# Fitting a minibinder to a phosphohydrolase

A glutamate stands at one end of this site, on a helix whose face also offers alanine, leucine and valine, beside a loop bearing a proline and an aspartate. The target is a phosphohydrolase from unclassified Deltaproteobacteria, possibly a single domain of it, and the binder has 73 residues. Every structure and outcome here is a computational prediction, and none comes from an assay.

Target sequence: MEPRMDRGPWTQTYSGKQFFPLDPDVEDIDIEDIAHSLSMICRFNGHCRAFYSVAQHSVLVSQVCEETSLAAARWGLLHDAAEAYVGDVVRPIKAILEDFQMVEEHLANVVARRFFADHSAEVQAAVRLADDQLLATELDQLMSTPPHPWLLTCAPLTIPIDPMSPDVAKALFLARFHELFAG

Starting binder: MRRYEFSPEELRALELARERFGPELAERIIDAIDSGDEEKAAILAAVVAEYGRHAGNKILRPSRAMFEYLISL

The two are predicted to dock like this:
């Protein structure tokens, strides 16, 4: 197979691969790169009281979604995987960056194709509900008291969140991935 | 003779894992923690502690398949 001649600017992944954010290929997506990067990214732009990774969050979303379907559990684990390549932008800023949203959405589609993960509208709605439930739970347990009430769509879940180190969160992410995608 | 010193929390968690998954898997977890691989031991001990804290919570508890993967690393 002949490589494409002009795929634009590139970045380097944890495994040492050349990655093209504006022209991603399914062959460039590696679960080890995703698990590593997400375990090193702190939720809430680092303003939570303890390090709490996107990887740990993704495992929890996946486990909440298991009550709904295997497809939702799979996409729940991978729903933030594009952040391994483009980083995490706080919601108020991302909401006005239409080009960034398009890039992120395209990457999410490439991730879904790489792992044969169903991310249909129905699956995405189930994952969004779980993600909103966990957001409420995480804000309640991991952030200082807010200066004004949050406008949340869900009550917090009645589960304790114990933030994990990057190494542990990465291992659990990979363990969950292999559990869901082994067969 | 074991090199790894299990905490009371870890021992309680291993007892709960033994009750749920059986003695064979519990012994494999113990052996993996005591294998001499310090990084694997730290990760697996942390996962055991998580299991012990949340054994009754289907959302939080690690599964058998997750333990089997971690043992095999």
């Amino acid at each position: 197979m002949e490589p494409r001649m002009d795929r634009g600017p590139w970045t380097q992944t944890y495994s040492g691969k050349q990655f093209f954010p504006l022209d991603p290929d399914v062959e460039d997506i590696d679960i080890e790169d995703i698990a590593h990067s997400l375990s090193m990214i702190c939720r809430f732009n680092g303003h939570c009281r303890a390090f709490y990774s996107v990887a740990q969050h993704s495992v929890l979303v996946s486990q909440v979604c298991e009550e709904t379907s295997l497809a939702a559990a799979r996409w729940g684990l991978l729903h933030d995987a594009a952040e391994a390549y483009v980083g995490d932008v706080v919601r108020p800023i991302k909401a006005i960056l239409e080009d960034f949203q398009m890039v992120e959405e395209h990457l999410a589609n490439v991730v879904a194709r790489r792992f044969f993960a169903d991310h249909s509208a129905e699956v995405q709605a189930a994952v969004r509900l779980a993600d909103d439930q966990l957001l409420a739970t995480e804000l309640d347990q991991l952030m200082s008291t807010p200066p004004h009430p949050w406008l949340l769509t869900c009550a917090p879940l009645t589960i304790p969140i114990d933030p994990m180190s990057p190494d542990v969160a990465k291992a659990l992410f990979l363990a969950r991935f292999h559990e869901l995608f082994a067969g | 003779m074991r090199r790894y010193e299990f905490s009371p929390e870890e021992l309680r968690a291993l007892e709960l894992a033994r009750e749920r998954f059986g003695p064979e898997l519990a012994e494999r977890i113990i052996d993996a923690i005591d294998s001499g691989d310090e990084e694997k031991a730290a990760i697996l001990a942390a996962v055991v502690a998580e299991y012990g804290r949340h054994a009754g919570n289907k959302i939080l508890r690690p599964s058998r398949a997750m333990f089997e993967y971690l043992i095999s690393l």

Each variant is built on the current lead, the best design so far, and compared with it. All changes are in the binder.

## Variant 1

Binder A46, in helix 3, rests against target V168, and L70, in helix 4, covers target A171 and A175. What does A46→I + L70→Y do?

Predicted binding is much weaker. No reliable pose emerges, so the new contacts are unknown. Both side chains grow, and one or both may be too bulky for a close fit.

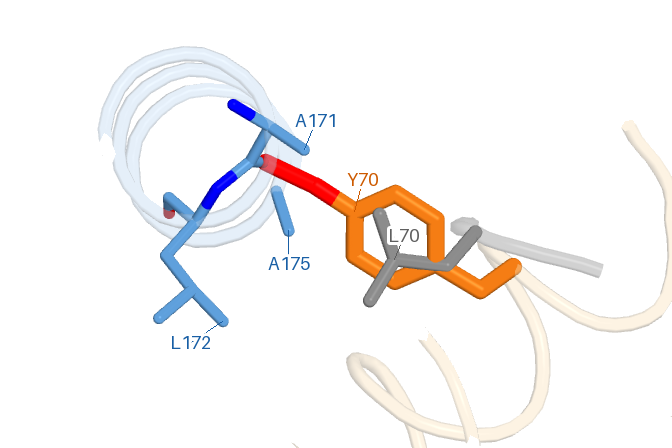
L70→Y beside target A171, L172 and A175, with the old side chain gray, the new one orange and target residues blue. These views use one predicted model apiece and draw its polar contacts as dashes; the text goes by what most predictions agree on, which may be fewer bonds.

## Variant 2

In helix 4, A65 touches target E179, while M66 spans target A175, R176 and E179. How does A65→N + M66→Y fare?

It is predicted to bind far worse. N65 still meets E179 and Y66 adds target L172, but contacts with target D167 and P160 are lost, along with a hydrogen bond to target D162. The ring may pry the binder away elsewhere.

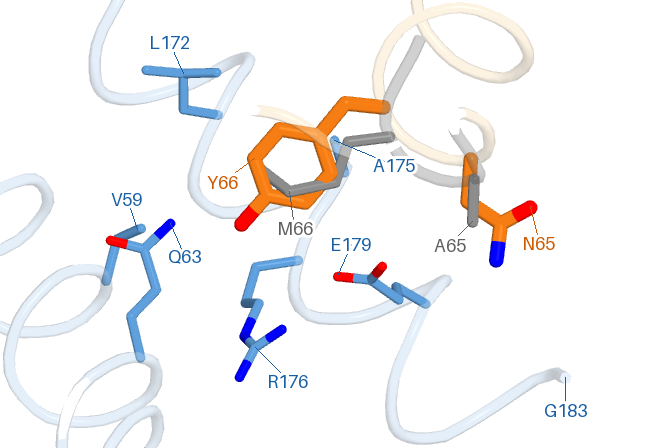
A65→N + M66→Y with target residues including L172, A175, R176 and E179.

## Variant 3

Binder Y69 lies along target L174, A175 and H178, a turn beyond A65 and its contact with target E179. What follows from A65→M + Y69→Q?

The pair is predicted to be deleterious. M65 keeps E179 and binder L73 picks up target A171, but Q69 no longer reaches L174. A polar amide may cover this patch less well than a ring.

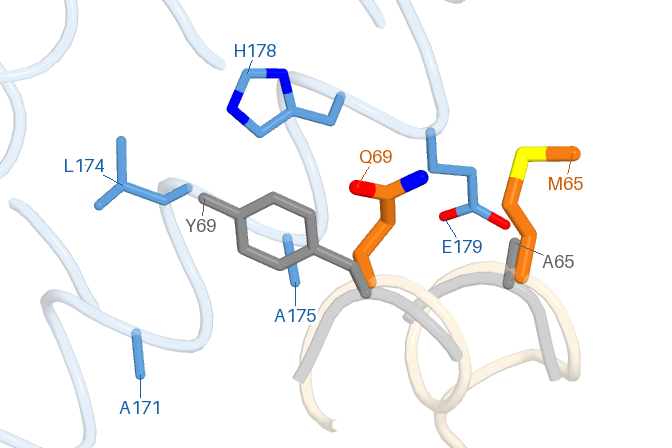
A65→M + Y69→Q near target L174, A175, H178 and E179.

## Variant 4

Consider M66→Q + Y69→I. The methionine touches target A175, R176 and E179, and the tyrosine target L174, A175 and H178. Which way does the prediction move?

This variant is expected to be a stronger binder and becomes the current lead. Q66 stays against A175 and hydrogen-bonds to E179, while I69 trades L174 for E179. An amide can donate to a carboxylate as methionine cannot, which plausibly helps, though the two changes share the credit.

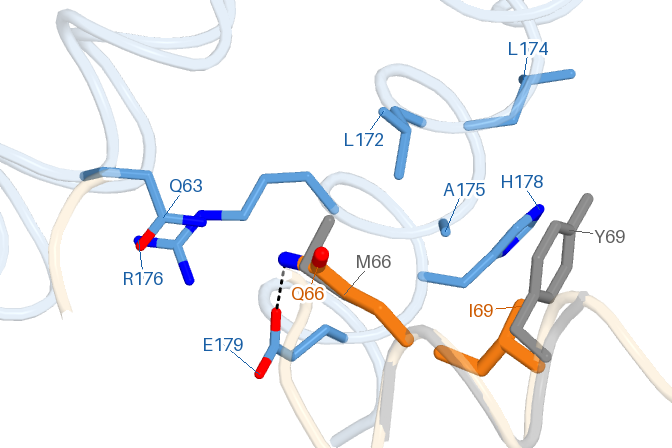
M66→Q + Y69→I among target residues including A175, R176, H178 and E179.

## Variant 5

R53, in helix 3, forms a salt bridge with target D162, and I69 contacts target A175, H178 and E179. What is the effect of R53→M + I69→T?

It is expected to reduce affinity sharply. M53 only grazes D162, T69 lets go of E179, and the Q66 hydrogen bond disappears. Weakening polar anchors at both ends of the site is a likely cause.

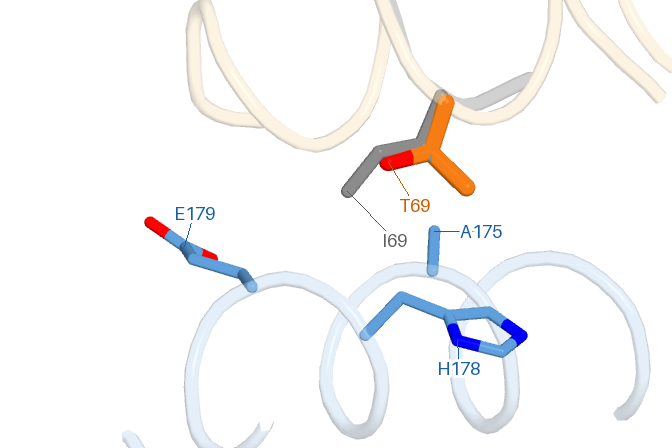
I69→T beside target A175, H178 and E179.

## Variant 6

The binder's loop sets I59 against target V64 and I159, while R53 pairs with target D162. How does R53→M + I59→T compare?

It is predicted to bind much worse. M53 lies against target P160 and D162 without a charge to offer. T59 turns to target Q63 and E67, hydrogen-bonding to the latter, and Q66 loses its hydrogen bond. The new polar contact apparently cannot replace the salt bridge and hydrophobic packing.

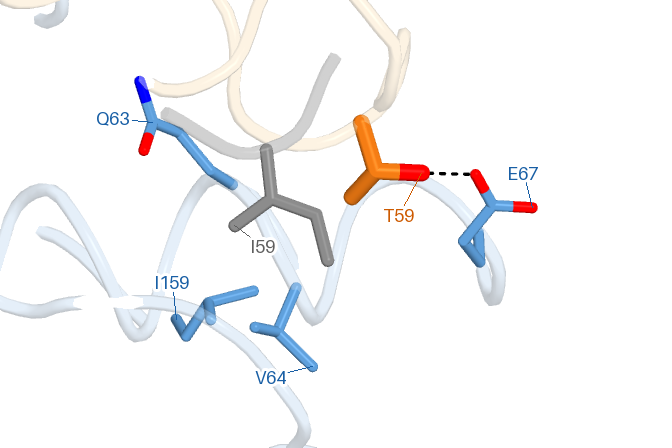
I59→T with target Q63, V64, E67 and I159.

## Variant 7

V47, in helix 3, touches target L172. H54, in the loop, rests on target P160 and hydrogen-bonds to D162 in the starting model. What comes of V47→L + H54→F?

The combination is predicted to be strongly deleterious. L47 moves to target V168, F54 touches P160 and D162, and binder I43 gains target A171. Phenylalanine's side chain cannot hydrogen-bond, and the longer leucine may shift the helix.

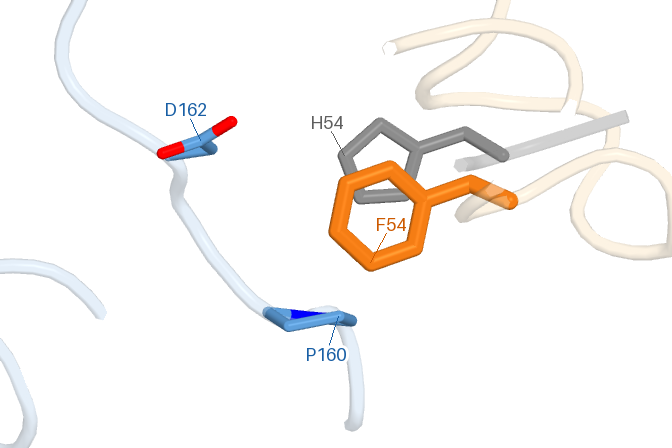
H54→F next to target P160 and D162.

## Variant 8

A46→S + I59→V makes two modest alterations, at the contact with target V168 and at that with target V64 and I159. How does the design respond?

Predicted binding is far weaker. S46 still meets V168, but V59 only brushes its neighbours. Valine is probably too short to span the patch, and a hydroxyl may suit the nonpolar V168 poorly.

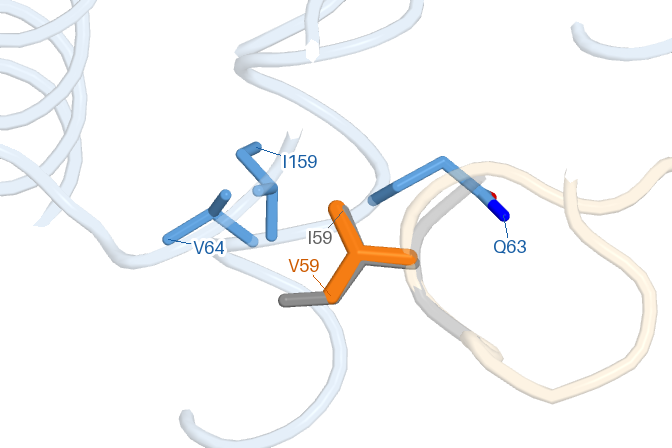
I59→V near target Q63, V64 and I159.

## Variant 9

Binder V47 faces target L172, and I59 faces target V64 and I159. What happens with two aromatic rings, V47→F + I59→F?

This is expected to be a much weaker binder. Its placement is too uncertain to assign contacts. The chemistry remains hydrophobic, so size or shape is the likelier problem at one or both positions.

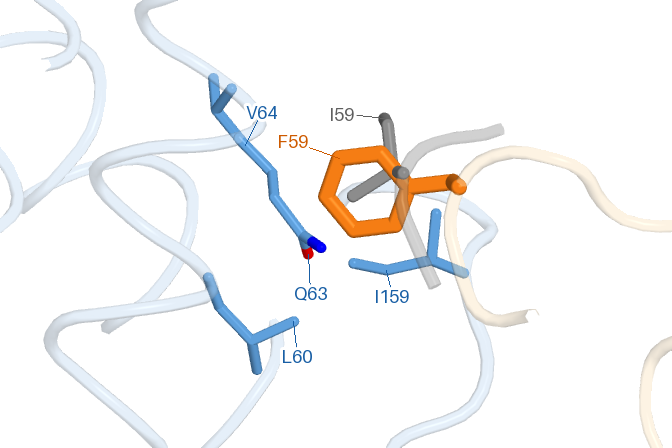
I59→F with target L60, Q63, V64 and I159.

## Variant 10

The binder's L60, in its loop, sits against target I159 and P160, and A46 against target V168. Where does A46→L + L60→R lead?

A large reduction in affinity is expected, and the model finds no dependable arrangement. Arginine brings charge to a nonpolar contact and leucine may crowd V168; either could be responsible.

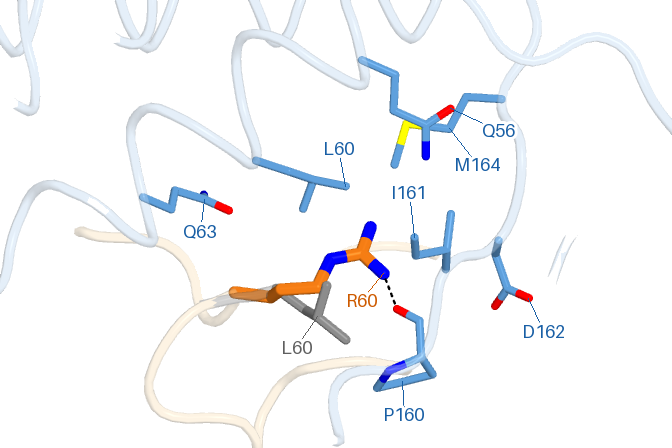
Binder L60→R among target residues including Q63, P160, D162 and M164.

## Variant 11

I43, in helix 3, leans on target D167, and I69 on target A175, H178 and E179. What does I43→A + I69→F bring?

It is predicted to bind far worse. F69 covers target L174, A175 and H178, but A43 makes no lasting contact and the Q66 hydrogen bond goes. Since F69 reaches the same residues as the original tyrosine, the shortened position 43 is a reasonable suspect.

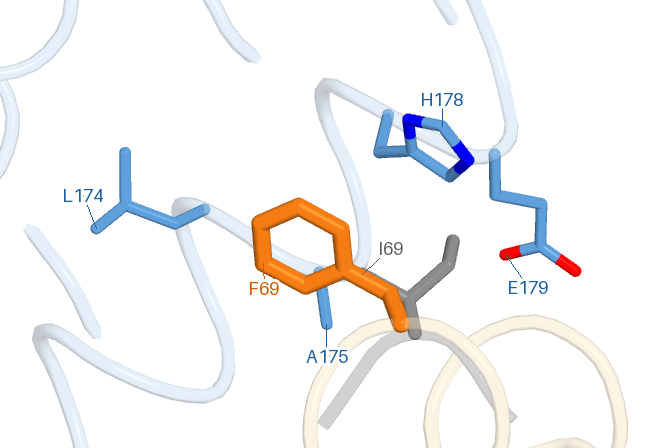
I69→F beside target L174, A175, H178 and E179.

## Variant 12

E50, in helix 3, touches target M164 and lies near the likewise negative D162. I69 meets target A175, H178 and E179. How does E50→N + I69→Y perform?

It is expected to enhance affinity and becomes the current lead, carrying Q66 forward. N50 keeps M164 without the negative charge, and Y69 regains target L174 while giving up E179. Relief of repulsion and broader coverage are both plausible contributors.

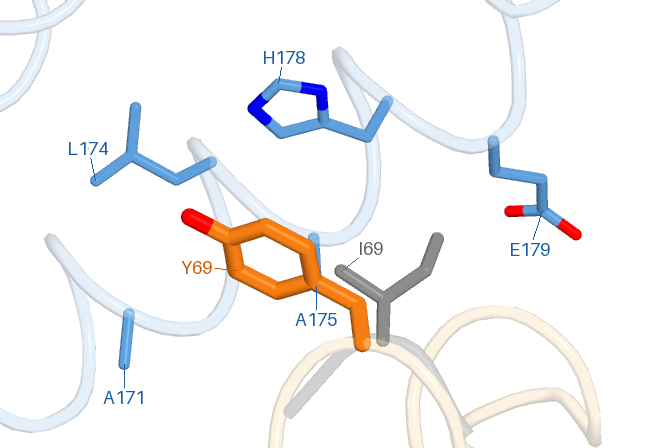
I69→Y with target A171, L174, A175, H178 and E179.

## Variant 13

In the current lead, H54 only skims target P160 and D162, while I59 holds target V64 and I159. What results from H54→R + I59→N?

Predicted binding is much weaker. Both new residues make just faint contacts, binder L60 shifts from target P160 to Q63, and Q66 loses its hydrogen bond. A polar residue at 59 seems to leave the loop without its hydrophobic grip.

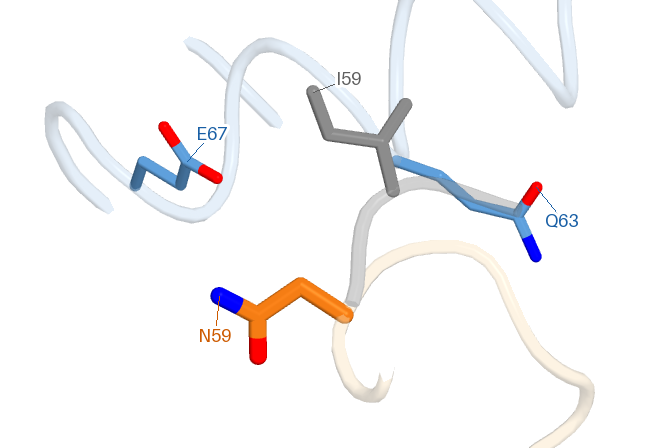
I59→N near target Q63 and E67, with the old binder superimposed on the new pose.

## Variant 14

Two loop residues touch the target lightly: H54 at P160 and D162, and N57 at T158 and I159. What does H54→A + N57→Q do?

It is predicted to be strongly deleterious. A54 loses steady contact, Q57 settles against I159 and P160, and the I59 backbone hydrogen-bonds to target Q63. Q66 still touches target E179 but loses that hydrogen bond. These mixed shifts do not clearly explain so large a loss.

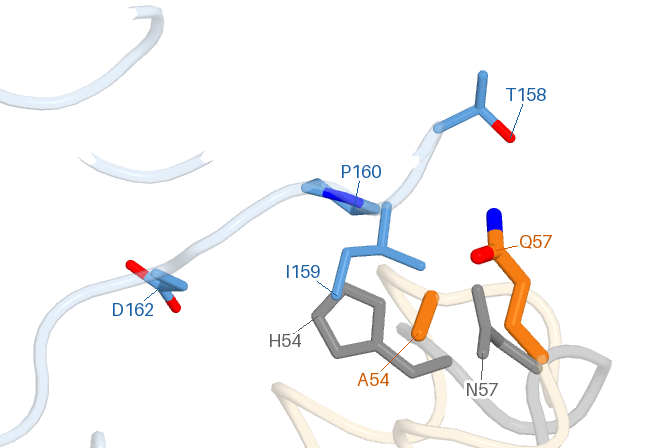
H54→A + N57→Q with target T158, I159, P160 and D162.

## Variant 15

Binder A46 meets target V168, and A65 meets target E179. How does replacing both, A46→I + A65→G, turn out?

The variant is expected to be a far weaker binder. I46 remains against V168, G65 hardly reaches E179, and the Q66 hydrogen bond is lost. Glycine may loosen helix 4, while isoleucine may hold helix 3 too far from the target.

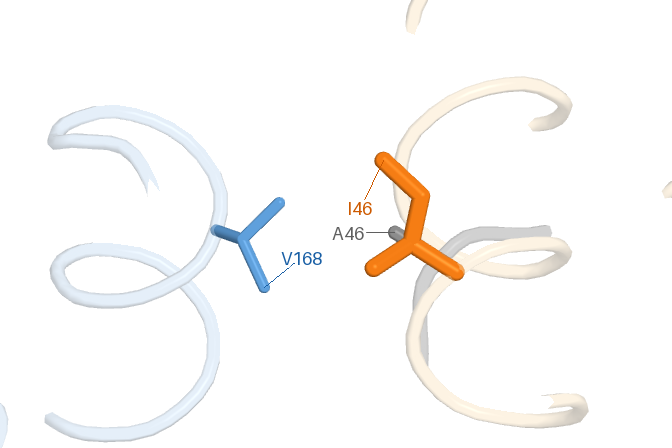
A46→I beside target V168.

## Variant 16

K58, in the loop, grazes target Q63, and L70 covers target A171 and A175. What is predicted for K58→R + L70→F?

It is predicted to bind much worse. R58 forms a salt bridge with target E67, F70 adds target L172, and H54 closes on target P160, yet Q66 loses its hydrogen bond. As with tyrosine earlier, a ring at 70 may lift helix 4, outweighing the added contacts.

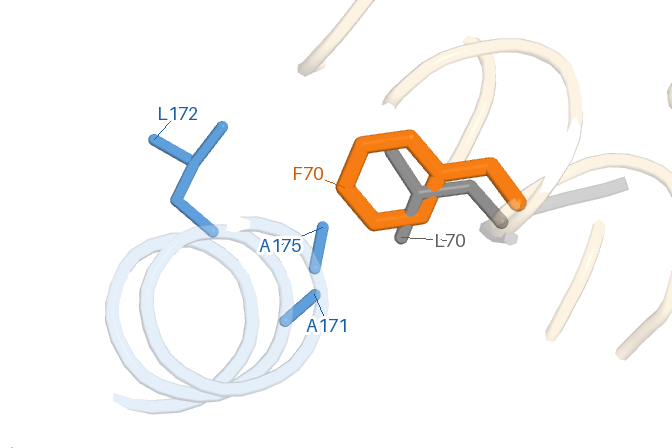
L70→F with target A171, L172 and A175.

## Variant 17

Q66 touches target A175 and hydrogen-bonds to E179, while A46 abuts target V168. What follows from A46→M + Q66→E?

The pair is expected to reduce affinity greatly. M46 keeps V168, and the loop gains contacts with target P160 and Q63. E66 forms a salt bridge with target R176 but also sits near the negative E179. That repulsion, crowding at 46, or both could account for the loss.

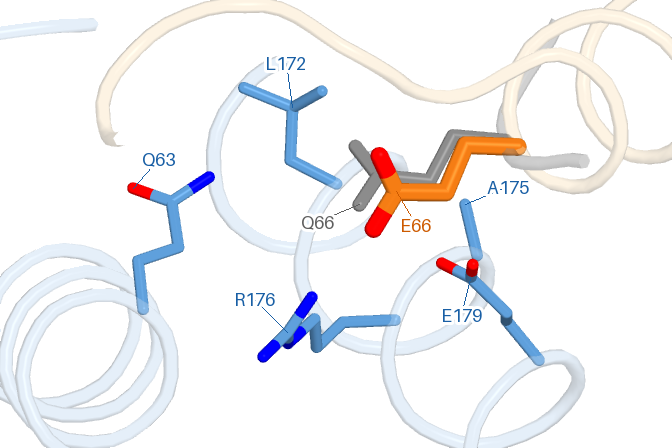
Q66→E among target residues including A175, R176 and E179.

## Variant 18

K58 has a slight contact with target Q63, and Y69 spans target L174, A175 and H178. How does K58→Q + Y69→A fare?

Predicted binding is far weaker. Q58 makes no stable contact, and A69 exchanges L174 for target E179. Binder V47, L60 and Q66 lose target L172, P160 and A175 respectively, though new contacts form nearby. Removing the ring may let the whole binder slip.

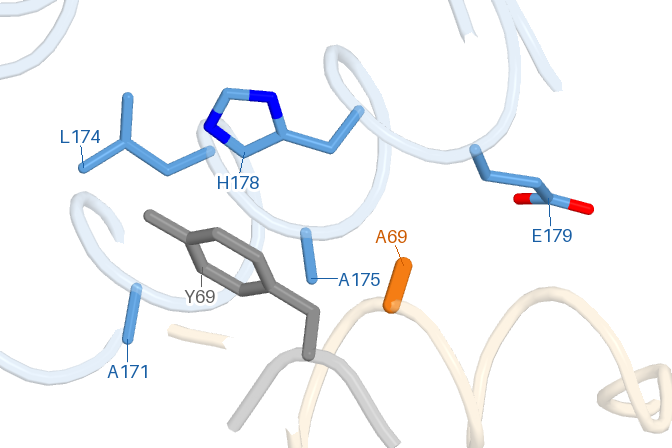
Y69→A near target L174, A175, H178 and E179.

## What this target wants

The best design overall is variant 12: MRRYEFSPEELRALELARERFGPELAERIIDAIDSGDEEKAAILAAVVANYGRHAGNKILRPSRAQFEYLISL

It differs from the start by E50→N + M66→Q, position 69 having returned to tyrosine. It is predicted to bind far better than the start, with a confidently modelled interface.

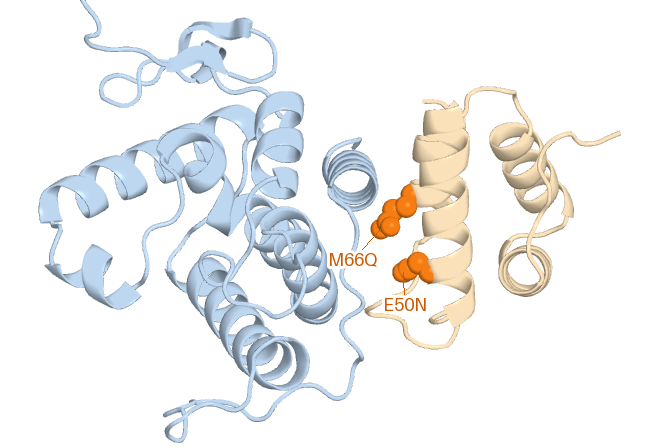
The final complex, with the target pale blue, the binder pale orange and the changed side chains at 50 and 66 as orange spheres.

Because the changes come in pairs, preferences at single positions are inferences. In helix 4, the predictions favor a neutral hydrogen-bond donor, Q66, facing target E179, supported by S63 and the small A65. Position 69 suits a sizeable, largely nonpolar side chain, tyrosine or isoleucine, over target A175 and H178, and L70 fits target A171 and A175.

In helix 3, they favor I43 against target D167, the compact A46 and V47 against target V168 and L172, an uncharged residue at 50 by target M164, and a positive R53 paired with target D162. In the loop, aliphatic I59 and L60 cover target V64, I159 and P160, and H54 is best kept.

The predictions disfavor acidic side chains near target D162 or E179, extra bulk at binder positions 46, 47 and 70, and polar, shorter or aromatic replacements at 59. A new salt bridge or additional contacts can accompany much weaker predicted binding, so the existing fit is worth preserving.